How does a nanobody grip a largely helical surface where small alanines and greasy leucines lie among charged side chains? It has to cover the nonpolar patches while finding tolerable neighbours for the charges. That is the problem posed by this site on an HPr family phosphocarrier protein from Labrys.

Target sequence: MLDMDRTLTGKALLTNTIGLHARPSVKLTQLAKRFQSTIRLALEESGPWIDAKSPVKVMRARAPKGSMLYFNVSGPDDEAALAAILALIEDKFGEE

Starting nanobody: EVQLVESGGGLVQAGGSLRLSCVASGINANLNMMAWYRQPPGNERDWVATIVYDAAVYADSVKGRFTVSRDNAKNTLYLQMNSLEPEDTATYYCWDIIKAIWGQGTLVTVSS

Structures and effects on binding all come from a computer model, and none has been measured. Residues are numbered sequentially along each chain, without an antibody numbering scheme.

At the start, the binder's CDR2 loop lies along the target helix bearing Ala83, Ala84, Ala87 and Leu88, while CDR3 meets target Leu31 and Arg34. Each round makes substitutions in the incumbent, the best design so far, and is judged against it.

Binder Tyr53, in CDR2, rests against target Asp91, Phe93 and Gly94. So if I introduce Y53S, does binding go down?

Prediction: Yes, it drops. The model cannot place the variant reliably. Serine is probably too small to cover the target loop as the aromatic ring does.

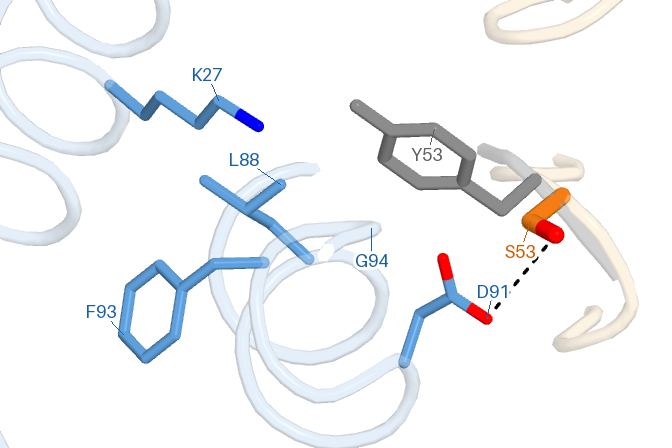
Y53S near target Asp91, Phe93 and Gly94, with the old side chain gray, the new one orange and target residues blue. Here and below, any dashes link polar atoms that lie close in one sampled model; the text goes by what most predictions agree on, which may be fewer bonds.

Also in CDR2, Ala55 touches target Ala87, and Val57 touches target Ala83. Does a variant with A55D and V57M retain, exceed or fall short of the incumbent's binding?

Prediction: It falls short, with no dependable docking arrangement. An aspartate near target Glu90 and Asp91 could be repelled, but the two substitutions cannot be judged separately.

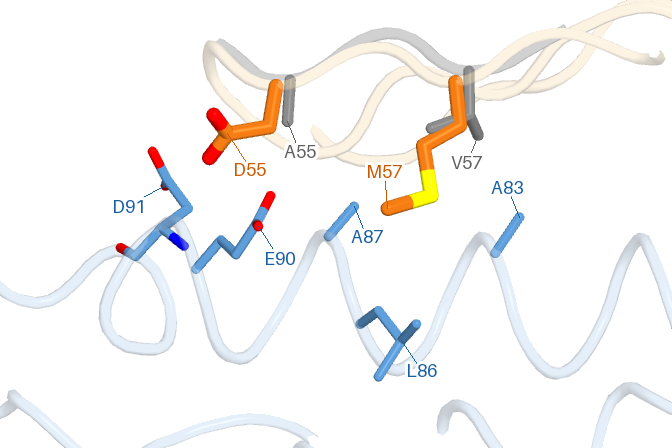
A55D and V57M beside target Ala83, Ala87, Glu90 and Asp91.

Met33 in CDR1 only grazes target Leu31 and Leu88, and Ala100 in CDR3 hardly reaches target Arg34. How should we characterise the joint effect of M33Y and A100Q?

Prediction: Strongly favourable, and this variant becomes the incumbent. Tyr33 settles against target Leu31, while Gln100 lies along target Arg34 and hydrogen-bonds to its backbone. Binder Val52 also gains contact with target Ala84, and binder Ala55 with target Glu90. Both substitutions plausibly fill loose spots, though neither can claim the gain alone.

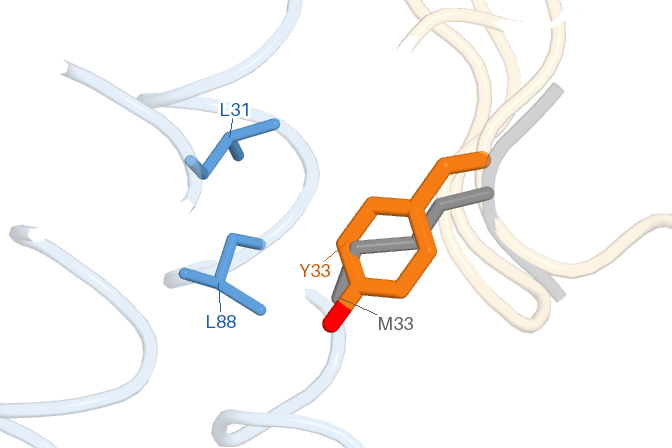
M33Y with target Leu31 and Leu88.

The binder's new Tyr33 now leans on target Leu31. Should Y33R be considered a downgrade?

Prediction: Yes, a large one, and the model finds no convincing placement. A charged, flexible arginine is likely a poor replacement for a ring against leucine.

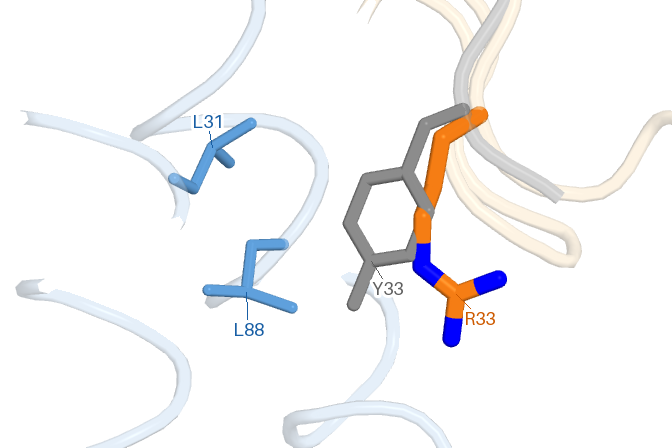
Y33R superimposed on the incumbent's pose, beside target Leu31 and Leu88.

Thr50 in CDR2 sits against target Ala84. If I introduce T50I, does binding go down?

Prediction: Yes, it drops sharply. Ile50 touches target Phe35 and Ala80 instead, while binder Val52 loses target Ala84 and binder Ile97 loses target Arg34. The spot seems too tight to take extra bulk without disturbing its neighbours.

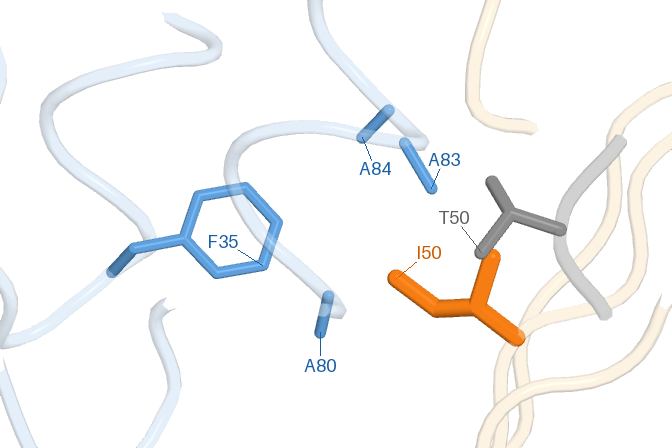
T50I among target Phe35, Ala80, Ala83 and Ala84.

In the incumbent's CDR3, Ile97 lies against target Arg34 and Phe35. Does I97S retain, exceed or fall short of its binding?

Prediction: It falls far short. Ser97 keeps target Phe35 but no longer reaches Arg34. A small polar group presumably buries much less of this surface than isoleucine does.

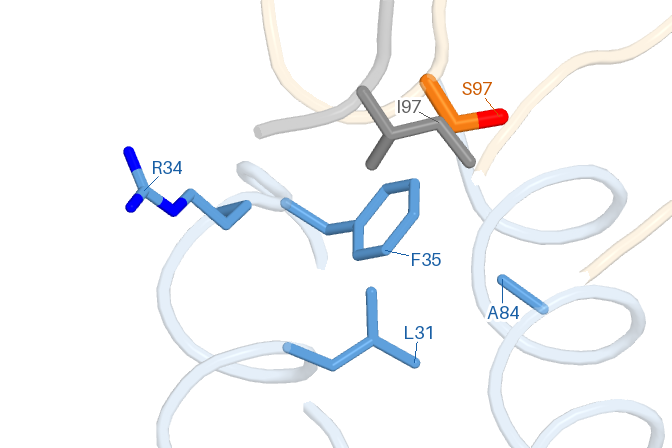
I97S with target Leu31, Arg34, Phe35 and Ala84.

Asp54 in CDR2 makes a backbone hydrogen bond to target Asp91, with their negative charges close together. What effect does D54V have on binding?

Prediction: Unfavourable, as binding suffers. Val54 keeps the hydrogen bond and removes the apparent repulsion, so the contacts do not explain the loss.

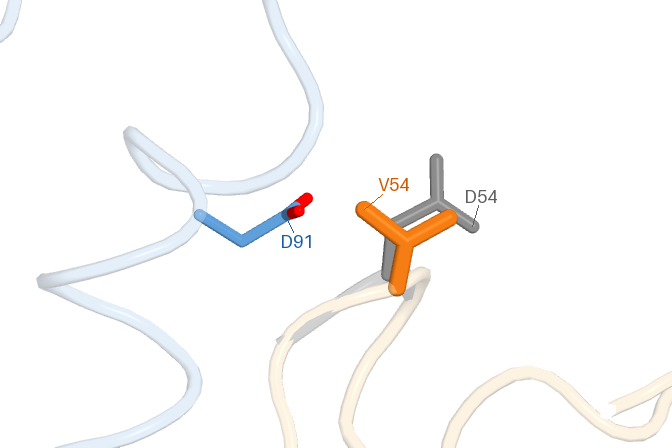
D54V next to target Asp91.

Binder Ala55 nestles against target Ala87, Glu90 and Asp91, and Ile98 in CDR3 makes a backbone hydrogen bond to target Arg34. Would A55G with I98L count as a downgrade?

Prediction: Yes, a substantial one. Gly55 only brushes target Ala87 and Asp91, while Leu98 touches target Leu31 and Arg34 without the hydrogen bond. Losing either the methyl group or that bond could be responsible.

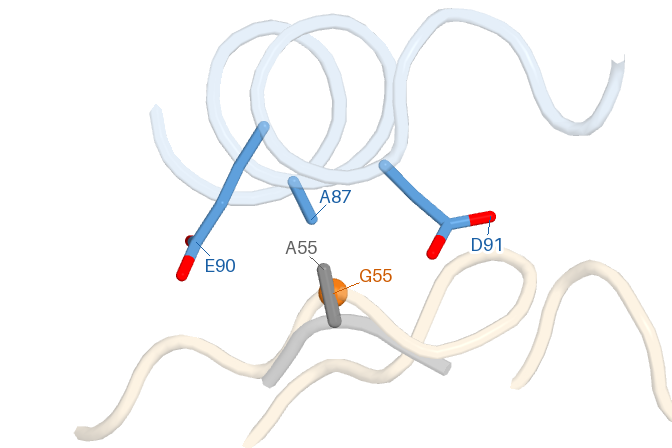
A55G beside target Ala87, Glu90 and Asp91.

Binder Val57 covers target Ala83 and Ala87. So if I introduce V57Y, does binding go down?

Prediction: Yes, it drops. The nanobody docks differently, with Tyr57 against target Glu79, Ala80 and Ala83. The rigid ring may not fit where valine sits.

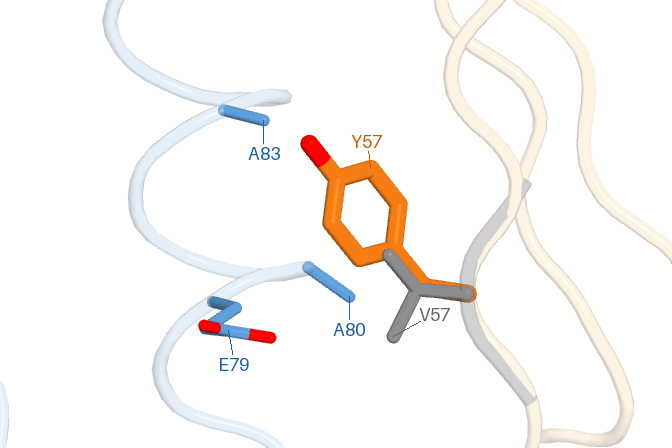
V57Y near target Glu79, Ala80 and Ala83, with the incumbent superimposed on the variant's pose.

Binder Tyr53 spans target Leu88, Asp91, Phe93 and Gly94, while Val57 still rests on target Ala83 and Ala87. Do Y53R and V57A together retain, exceed or fall short of the incumbent's binding?

Prediction: They fall far short. The pose changes, and neither new residue holds a consistent contact. Losing the ring may matter, as it seems to with Y53S, but the smaller residue at 57 could contribute too.

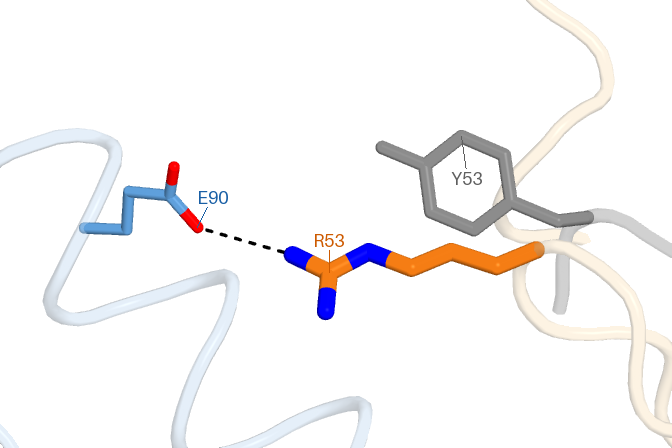
Y53R and target Glu90, with the incumbent superimposed on the variant's pose.

Binder Tyr33 meets target Leu31, and binder Ala55 meets target Ala87, Glu90 and Asp91. How should we characterise Y33R combined with A55G?

Prediction: Strongly unfavourable, leaving the docking uncertain. Y33R alone already does comparable harm in the model, so this says little about the glycine.

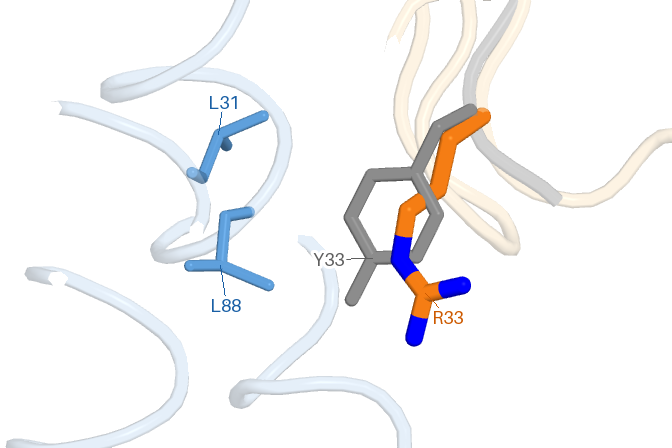
Y33R superimposed on the incumbent's pose, near target Leu31 and Leu88.

Back at binder Val57, which lies over target Ala83 and Ala87, should V57R be considered a downgrade?

Prediction: No, an upgrade, and it becomes the incumbent. Arg57 runs along target Ala83 and Leu86 and forms a salt bridge with Glu90. Arginine probably suits this spot because its flexible stem covers nonpolar surface while its tip reaches an opposite charge.

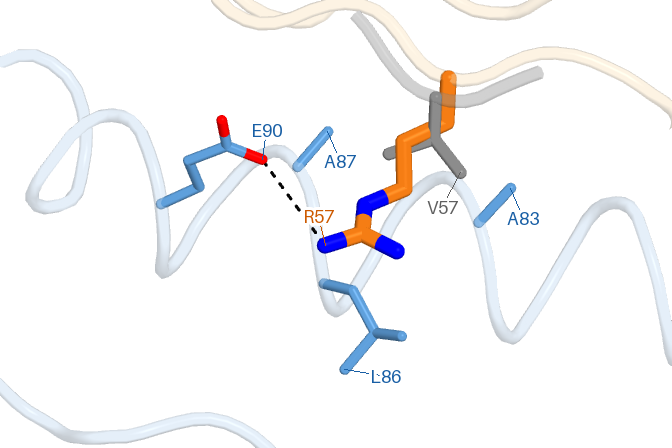
V57R with target Ala83, Leu86, Ala87 and Glu90.

Binder Arg57 now touches target Ala83 and Leu86 and pairs with Glu90. If I introduce R57Q, does binding go down?

Prediction: Yes, steeply, and no trustworthy pose emerges. Glutamine is shorter and neutral, which suggests that arginine's reach and charge both count.

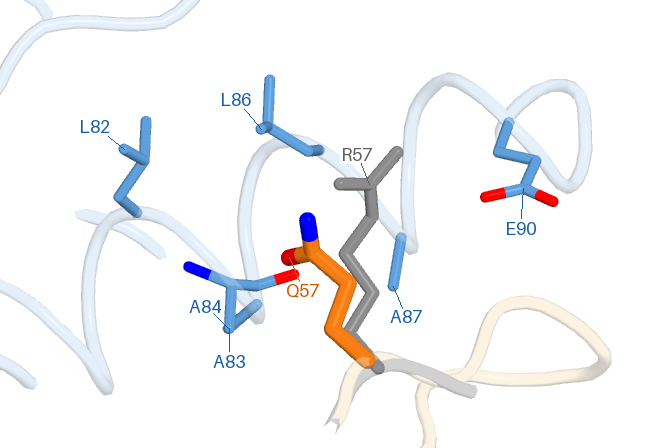
R57Q superimposed on the incumbent's pose, near target Ala83, Leu86 and Glu90.

Binder Thr50 still sits on target Ala84. Does T50D retain, exceed or fall short of the incumbent's binding?

Prediction: It falls far short, and the model cannot settle on a placement. Aspartate is close to threonine in size, so the likely cost is burying a charge against alanines.

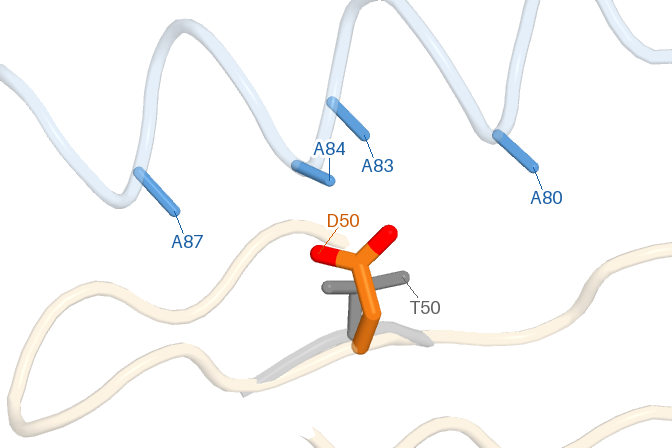
T50D superimposed on the incumbent's pose, beside target Ala80, Ala83, Ala84 and Ala87.

With binder Thr50 on target Ala84, and binder Ala55 on target Ala87, Glu90 and Asp91, what is the effect of T50E plus A55S?

Prediction: Strongly unfavourable. Glu50 touches target Ala83 instead, and Ser55 makes no lasting contact. Glutamate brings both bulk and charge to position 50, each suspect from earlier rounds, although the serine may share the blame.

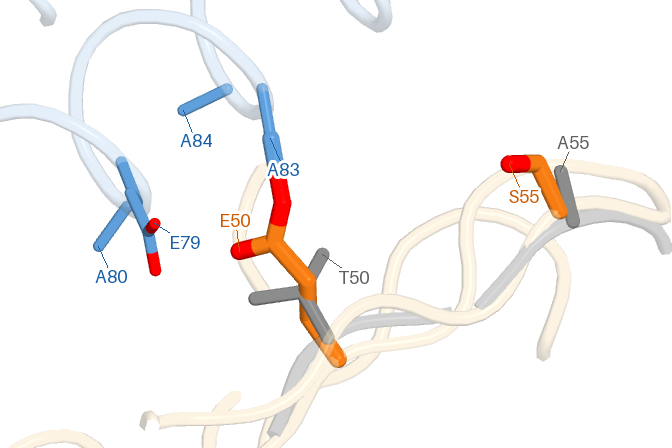
T50E and A55S with target Glu79, Ala80, Ala83 and Ala84, the incumbent superimposed on the variant's pose.

Val52 in CDR2 covers target Ala84, Ala87 and Leu88, while binder Ile98 touches target Leu31 and makes a backbone hydrogen bond to Arg34. Should V52I with I98E be considered a downgrade?

Prediction: No, an upgrade, and both substitutions are kept. Ile52 meets the same target residues, perhaps filling the space more fully. Glu98 only skims target Arg34, so any charge attraction is speculative, and neither substitution can be credited separately.

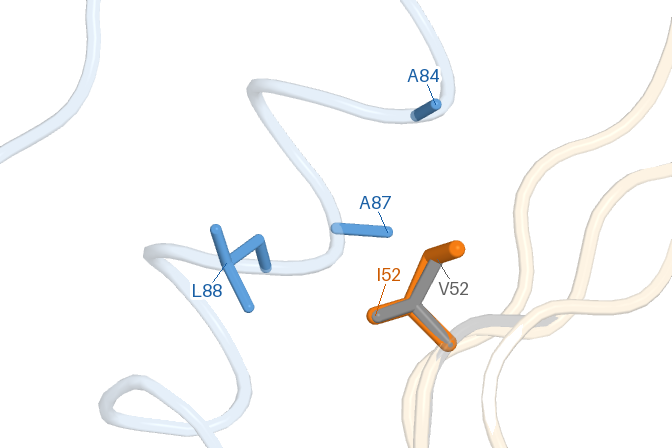
V52I against target Ala84, Ala87 and Leu88.

That variant is the best overall. It carries M33Y, V52I, V57R, I98E and A100Q, has a confidently modelled interface, and is predicted to bind far better than the starting nanobody.

Final sequence: EVQLVESGGGLVQAGGSLRLSCVASGINANLNYMAWYRQPPGNERDWVATIIYDAARYADSVKGRFTVSRDNAKNTLYLQMNSLEPEDTATYYCWDIEKQIWGQGTLVTVSS

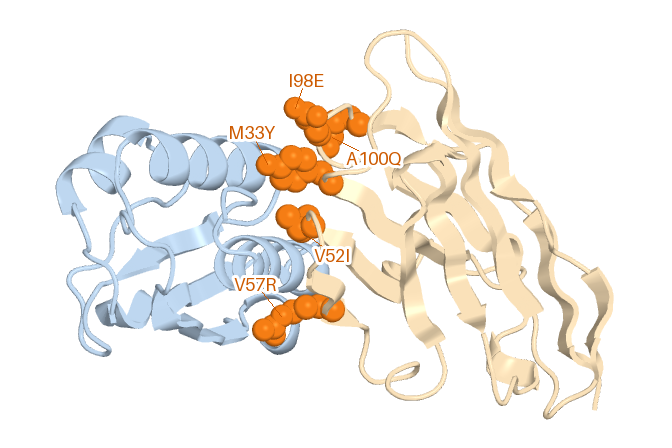
The final complex, with the target pale blue, the binder pale orange and side chains that differ from the start as orange spheres.

So what does this target want? Along its alanine-rich helix, the predictions favour close-fitting, uncharged binder residues: a small threonine at 50, a branched hydrophobe at 52 and alanine at 55, though substitutions at 52 and 55 are only tested in pairs. Framework Trp47, never varied, covers target Glu79, Ala80 and Ala83. At binder position 57, they favour a long, positive side chain that can reach target Glu90.

Around that helix, the favoured designs keep rings at two binder positions: Tyr33 on target Leu31, and Tyr53 over target Leu88, Phe93 and Gly94, with a hydrogen bond to target Lys27 in the final model. In CDR3, Ile97 supplies nonpolar bulk against target Arg34 and Phe35, and Gln100 offers a polar partner for the Arg34 backbone.

The predictions argue against extra bulk or negative charge at binder position 50, shrinking Tyr53 or Ile97 to serine, arginine at 33, and tyrosine or glutamine at 57. They also favour binder Asp54 over valine despite its acidic neighbour, so removing an apparent charge clash is no guarantee of a gain.